The starting design is a helical minibinder of 81 residues, modelled against tubulin-specific chaperone A from Monodopsidaceae. Its first helix lies along the target's helices and supplies most of the contacts, helped by the following loop and second helix.

Target: MGSLTDQNTAGTDELLRQLKIKVGVARRLIKEAASYEKEAAAQEQKIAGMRTEGRDSYDIKKQEEVLQESYMMIPDSKSRLQAALEHLAAFLTQSRDVKEVQESDVYAEANELATQLVTADSSG

Starting binder: SSPKERMLQRRRILFVLRQPEPEEALEEELEEIAEEMSEEKFKELVEEIIEELKESGEEKNVKILEKVFKKVMKKREEESQ

Predicted starting complex, target first:
């Protein structure tokens, strides 16, 4: 299997398809991480309410186990997002001279996403 | 293979399945997860999720997951021939 940059010799339709996939993956992972954060916050509120109401400790423990799953999904999804942004940034660099990529309707979003990765070490 | 990894993989599948128009994204996700475990364990994971969805009444998602799972398994079988 050749690298994606070798596709300057294969076909621009495939490059465009790959760009759309990579943008879609990053977009979904952003949504996924946000969803787990919302889930954890909602579960924290639920557990706090159960404690205030004096609910049974076994029931509270079961809800705490659910919360721990949400806590584990957050770093997992953020790690997968970082990898997806790295792949997207590399793809954009390797295909930057391809007119069809530059003219695509997702190009602006792709660059904005990749810029977020490039500035990760700055106060950005 | 760890219980933590299995829980993460289950949650990844459920998240993608519940998105609008999930089939293409789900196929991609299942193919990725299939590379992270044995074929036997992958089948067990997906079948367990299908049963979970049936119990919660998510019939549309059962059909989608079954369809995409069969497609992924057929594709992998053909590649191993």

All structures and binding effects here are computed, and would need experiments to confirm them. Each candidate adds mutations to the best binder so far, called the parent.

The first candidate is Arg11Ala+Arg12Lys. Binder Arg11 forms salt bridges with target Glu39 and Glu69 and rests on Met73, while Arg12 lies against target Arg80 despite their shared charge. The pair likely disfavors complex formation strongly. No reliable pose emerges, and the loss of Arg11's charge pairing is a plausible cause.

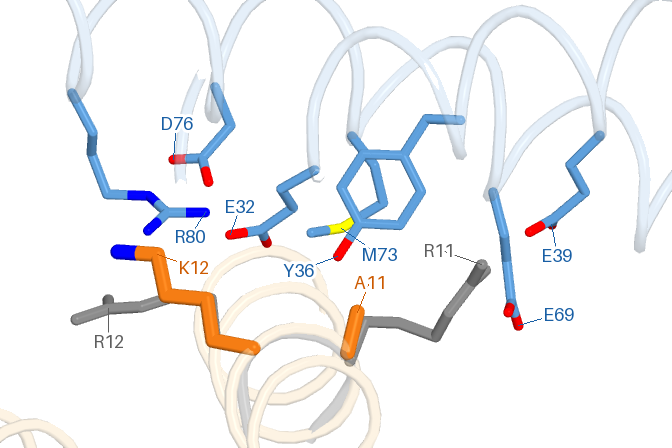
Arg11Ala+Arg12Lys overlaid on the parent's pose near target Glu39, Glu69 and Arg80, with old side chains gray, new ones orange and target residues blue. Here and below, any dashes link polar atoms that lie close in one sampled model; the discussion ignores those that don't recur across predictions.

Arg12Ile+Gln19Asn+Ala25Ser changes the neighbor of target Arg80, a loop residue hydrogen-bonded to target Lys31, and an alanine touching target Arg28. Its predicted binding is far inferior to the parent's. The binder cannot be placed with confidence, so keeping Arg11 is apparently not enough.

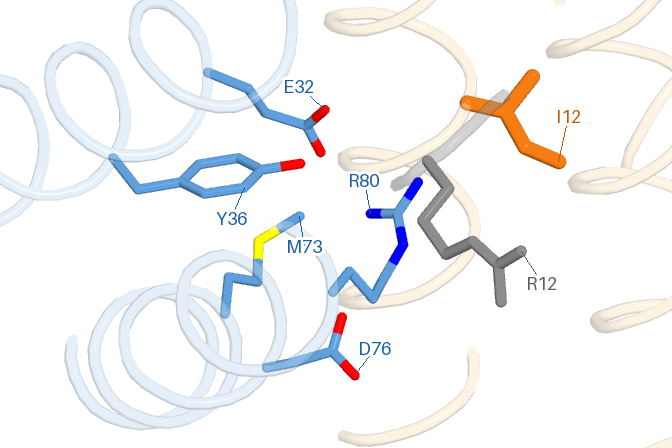
Arg12Ile with target Glu32, Tyr36, Asp76 and Arg80.

Arg11Tyr+Arg12Trp puts aromatic rings where the arginines meet target Glu39, Glu69 and Arg80. We'd expect much weaker binding than the parent's. The pose is uncertain, perhaps because neutral rings cannot replace salt bridges.

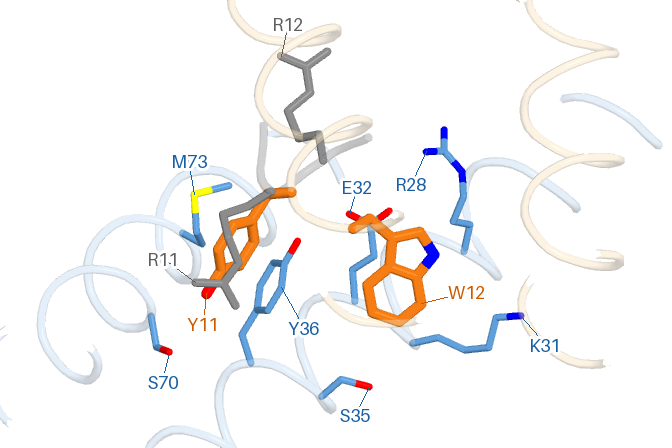
Arg11Tyr+Arg12Trp among target Glu32, Ser35, Tyr36 and Met73.

In Leu8Pro+Ala25Gly+Glu29Asp, the original side chains touch target Met72, Met73 and Asp76 (Leu8), lean on Arg28 (Ala25) and pair with Arg80 (Glu29). The modelled interaction is weakened. Pro8 keeps only Met73, Gly25 grazes Arg28 and the shorter Asp29 loses its salt bridge. Binder Lys4 and Gln19 also let go. Proline and glycine tend to destabilize helices, which may contribute.

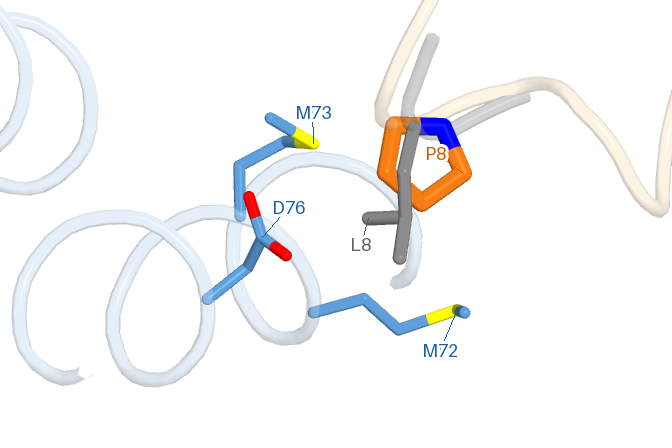
Leu8Pro beside target Met72, Met73 and Asp76.

Lys4Ala+Arg12Lys+Gln19Asn shortens residues that contact target Met72, Arg80 and Lys31, respectively. Adding these should make binding far weaker. No dependable pose remains to explain why, although the last two mutations look conservative.

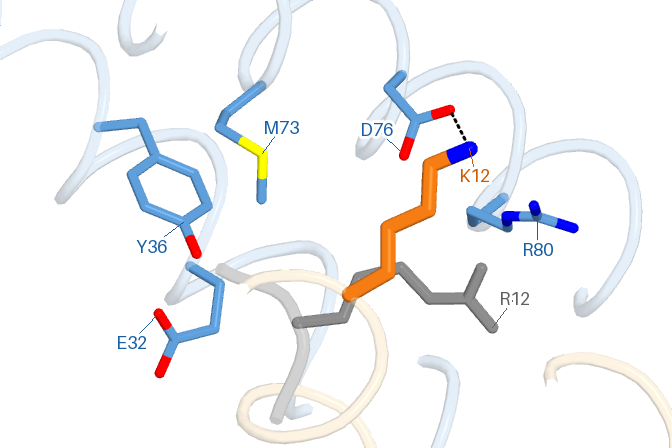
Arg12Lys near target Glu32, Asp76 and Arg80.

Arg11His+Arg12Ile+Gln19Tyr replaces the binder's partners for target Glu39 and Glu69, Arg80, and Lys31. This set likely works heavily against complex formation. Its placement is unresolved, but histidine, short and mostly uncharged, would be a poor stand-in for arginine between glutamates.

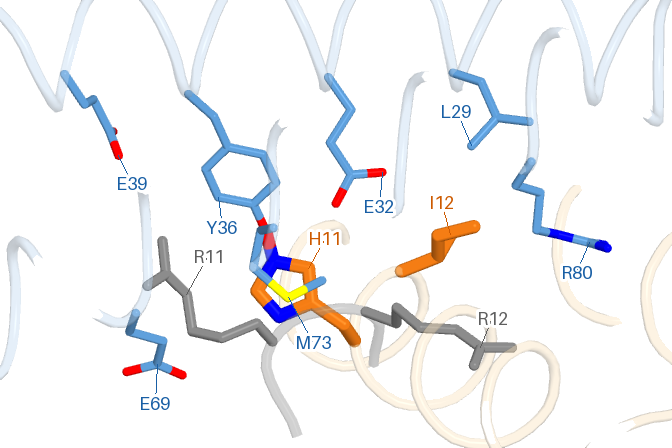
Arg11His+Arg12Ile with target Glu39, Glu69, Met73 and Arg80.

Lys4Glu+Leu8Ile alters two residues that touch target Met72, with Leu8 also reaching Met73 and Asp76. Computed binding is superior, and this candidate becomes the parent. Glu4 still meets Met72, while Ile8 keeps only Met73 and Asp76. The contacts don't explain the gain, and neither mutation can be credited alone.

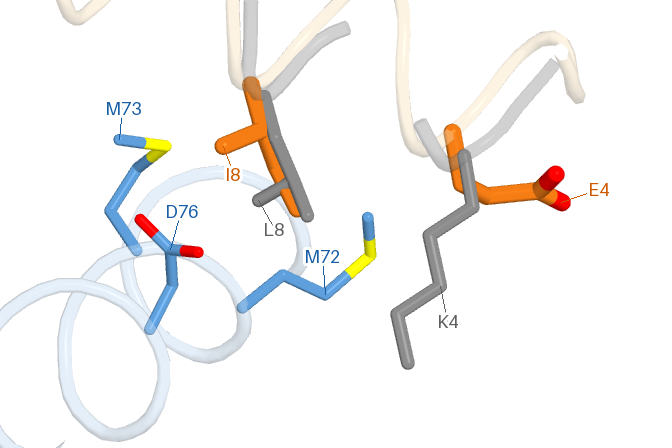
Lys4Glu+Leu8Ile beside target Met72, Met73 and Asp76.

Next comes Phe15Lys+Gln19Lys+Glu28Met. Binder Phe15 rests on target Lys31 and Glu32, Gln19 bonds to Lys31, and Glu28 pairs with target Arg28. We'd expect binding far below the new parent's. Lys15 gains a salt bridge to target Glu39, a hydrogen bond to Ser35 and contact with Tyr36, and the binder's own Glu32 pairs with Arg28. However, Lys19 loses its hold and Met28 only brushes Arg28. The new polar links apparently cannot repay the lost ring and other contacts.

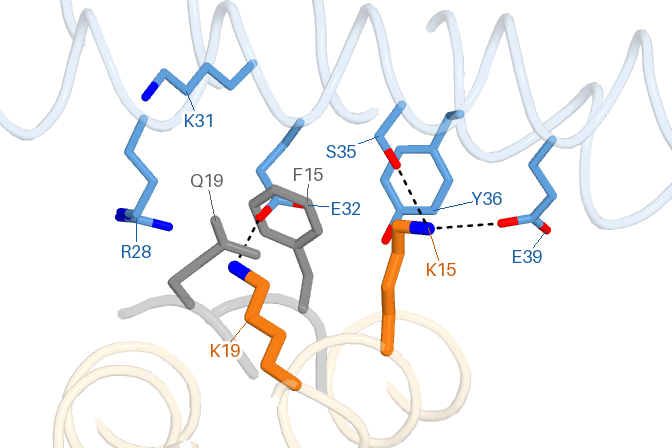
Phe15Lys+Gln19Lys near target Lys31, Ser35, Tyr36 and Glu39.

Met7Gln+Arg12Met+Ala25Trp changes residues lying against target Glu69 and Met72, Arg80, and Arg28, respectively. The predicted interaction is greatly weakened. The binder docks differently, with Gln7 disengaged, Met12 on target Arg28 and Lys31, and Trp25 on Ser35. Tryptophan may be too large for the alanine's place.

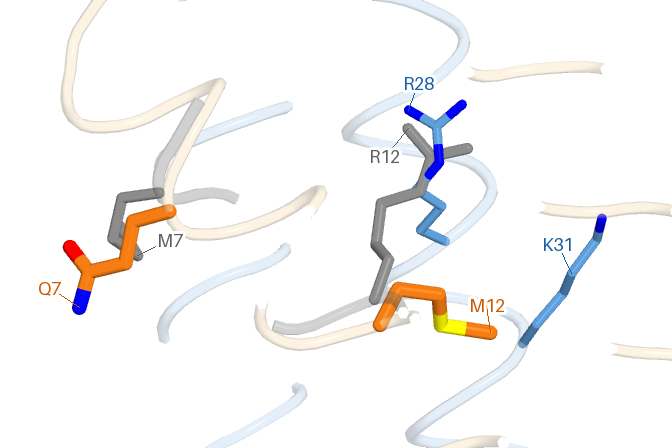
Met7Gln+Arg12Met with target Arg28 and Lys31, the parent overlaid on the candidate's pose.

Glu4Arg+Phe15Leu reverses a charge beside target Met72 and removes the ring from target Lys31 and Glu32. Together they should make binding much weaker. No trustworthy pose is found; leucine may offer too little flat surface against those long side chains.

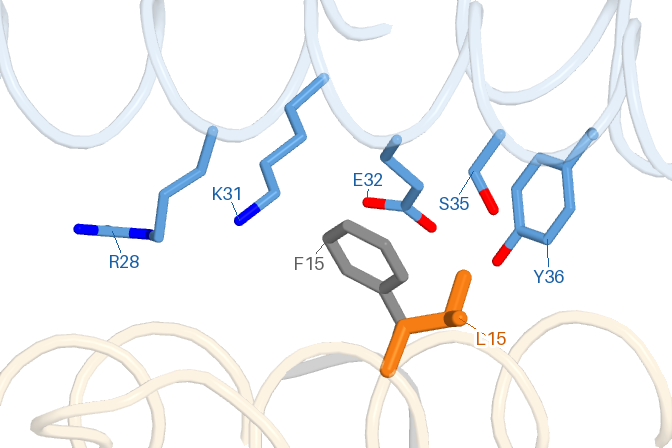
Phe15Leu overlaid on the parent's pose near target Lys31, Glu32 and Tyr36.

Phe15Trp+Val16Ala+Glu28His enlarges that ring, trims a valine with no steady target contact, and replaces the acidic partner of target Arg28. The combination likely disfavors the complex strongly. The pose shifts, and none of the new residues holds the target, leaving the cause unclear.

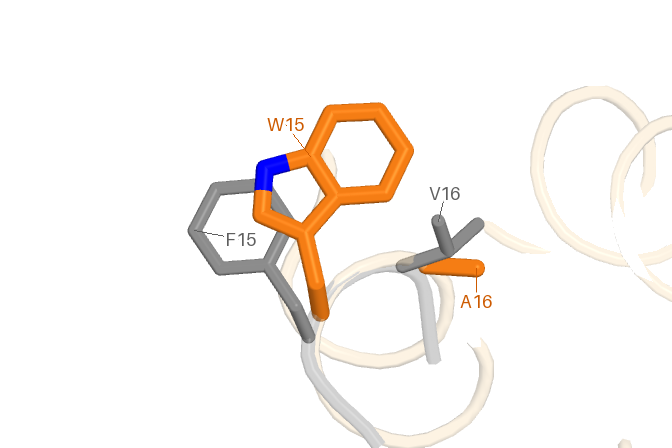
Phe15Trp+Val16Ala, the parent overlaid on the candidate's pose, with no target residue near enough to draw.

Arg11Tyr+Phe15Lys exchanges the arginine bridging target Glu39 and Glu69 and the ring on target Lys31 and Glu32. Set against the parent, its modelled binding is far inferior. There is no convincing pose, suggesting that a positive charge at 15 cannot substitute for one at 11.

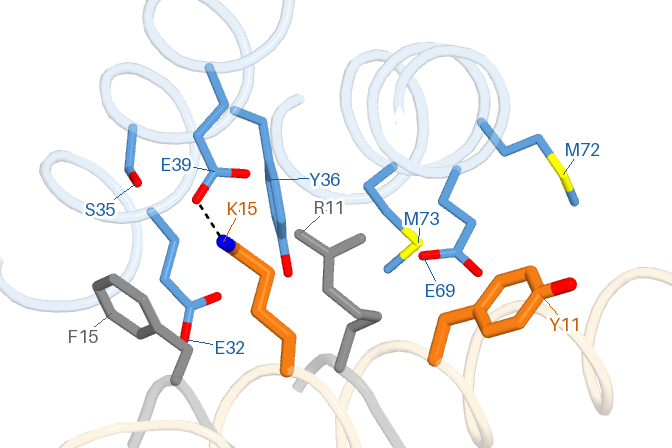
Arg11Tyr+Phe15Lys with target Glu32, Tyr36, Glu39 and Glu69.

Glu4Lys+Phe15Met+Glu24Leu restores lysine beside target Met72, replaces the ring on target Lys31 and Glu32, and changes a glutamate with no lasting contact. We'd expect much weaker binding. Lys4 retains Met72, Leu24 stays unengaged, and Met15 touches target Glu32, Ser35 and Tyr36. Polar links also appear from binder Arg11, Gln19 and Glu32 to target Tyr36, Glu32 and Arg80, respectively. The contacts don't account for the drop, though the ring is again missing.

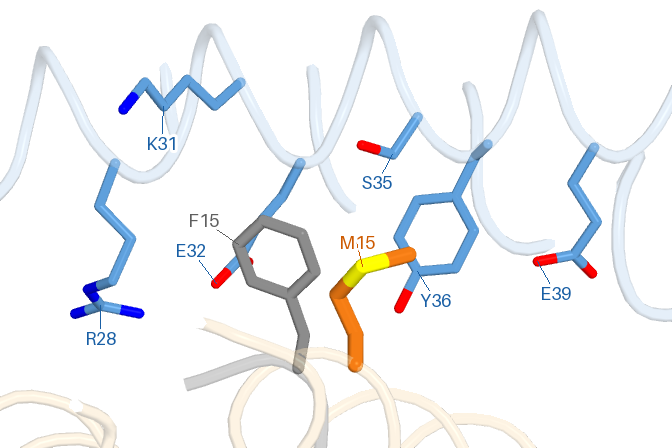
Phe15Met among target Glu32, Ser35 and Tyr36.

In Phe15Trp+Glu21Asp+Glu28His, the outgoing residues are the ring on target Lys31 and Glu32, a loop glutamate without steady contact, and the partner of target Arg28. The computed interaction is strengthened, making this the new parent. Trp15 spreads across target Arg28, Lys31, Glu32 and Tyr36 and hydrogen-bonds to Ser35. His28 settles on target Val25, while Asp21 stays free. Tryptophan's broad ring and NH donor plausibly suit this patch. Yet the same mutations at 15 and 28 fared badly alongside Val16Ala, so any benefit seems to depend on keeping Val16, gaining Asp21, or both.

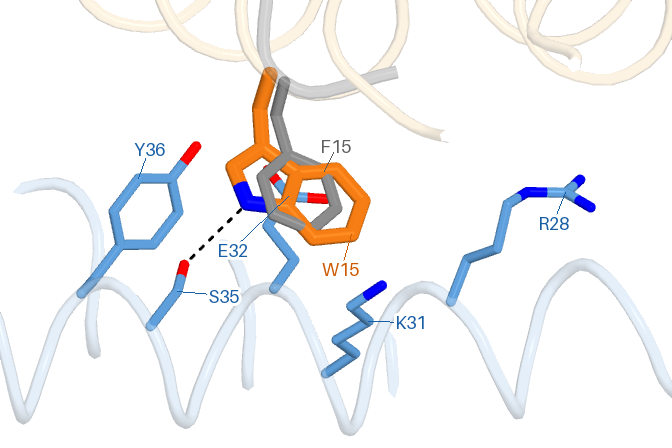
Phe15Trp with target Arg28, Lys31, Glu32, Ser35 and Tyr36.

Ile8Ala+Trp15Asn shrinks both the residue on target Met73 and Asp76 and the ring spanning target Arg28 to Tyr36. This should loosen binding greatly. The binder moves and neither replacement keeps a steady contact, probably because too much packing surface is gone.

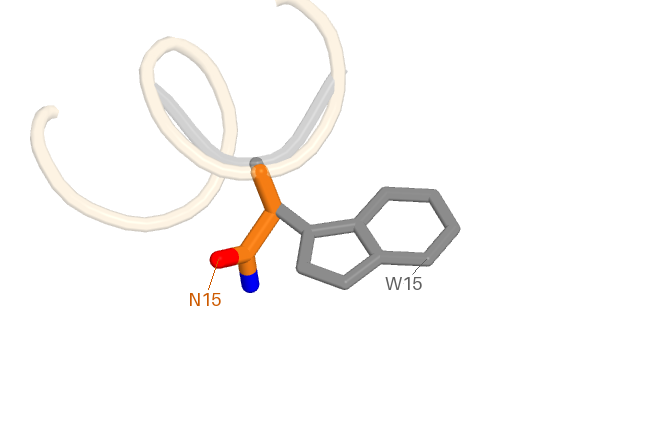
Trp15Asn, the parent overlaid on the candidate's pose, with no target residue near enough to draw.

Arg12Glu+Trp15Ile places an opposite charge at the position facing target Arg80 and swaps out the ring bonded to target Ser35. Complex formation is likely strongly disfavored. In an altered pose, Glu12 pairs with target Lys31 and touches Arg28, while Ile15 meets only Glu32 and Ser35. The seemingly natural pairing with Arg80 never forms, and the smaller side chain at 15 may anchor the helix poorly.

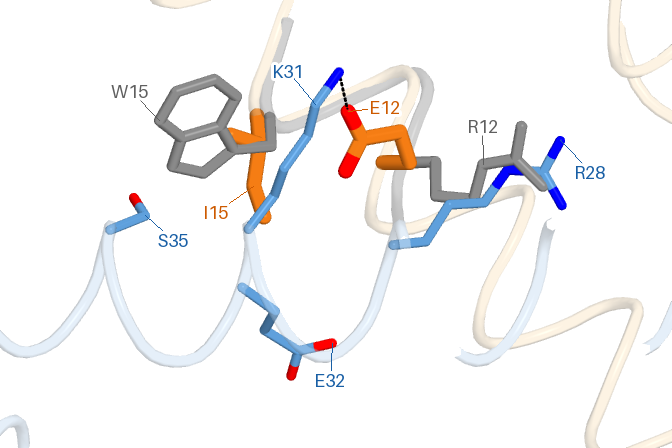
Arg12Glu+Trp15Ile with target Arg28, Lys31, Glu32 and Ser35, the parent overlaid on the candidate's pose.

Glu4Lys+Met7Lys+Arg11Leu changes residues on target Met72, on Glu69 and Met72, and between Glu39 and Glu69. Predicted binding is far inferior. Both lysines keep their predecessors' contacts and Ile8 gains Met72, but His28 leaves target Val25. Leu11 touches target Glu69 and Met73 without salt bridges, whose loss is a likely contributor.

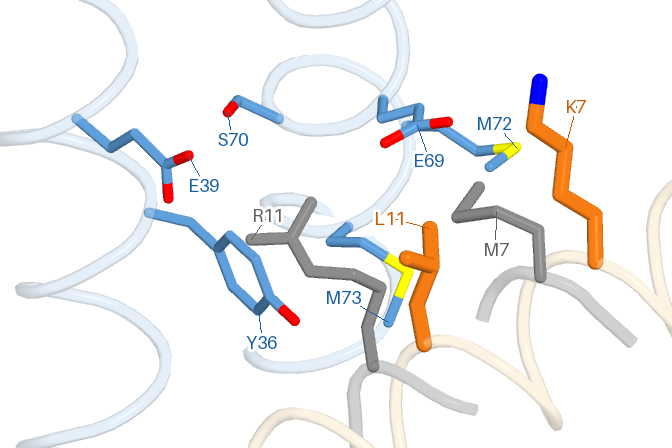
Met7Lys+Arg11Leu near target Glu39, Glu69, Met72 and Met73.

The best design overall carries Lys4Glu+Leu8Ile+Phe15Trp+Glu21Asp+Glu28His. It has a confidently modelled interface and is predicted to bind far better than the start.

Final binder: SSPEERMIQRRRILWVLRQPDPEEALEHELEEIAEEMSEEKFKELVEEIIEELKESGEEKNVKILEKVFKKVMKKREEESQ

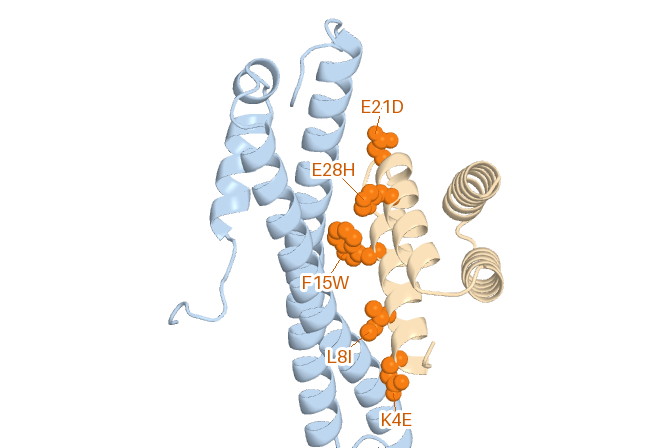
The final complex, with the target pale blue, the binder pale orange and side chains that differ from the start as orange spheres.

Because mutations always came in groups, the preferences at each position are inferences. The predictions favor arginine at binder position 11, bridging target Glu39 and Glu69, and a large aromatic at 15, with tryptophan in the best design covering target Arg28 to Tyr36 and bonding to Ser35. They also favor keeping Arg12 despite its like-charged neighbor, as every candidate replacing it fared far worse.

Around this core, the favored binder lays Glu4, Met7 and Ile8 against the target's Met72 and Met73 patch. Gln19 bonds to target Lys31, small Ala25 fits against Arg28, His28 rests on Val25, and Glu29 pairs with Arg80. The predictions argue against removing either arginine, losing the ring at 15, putting proline or glycine in the contacting helices, or assuming that extra polar contacts mean tighter binding.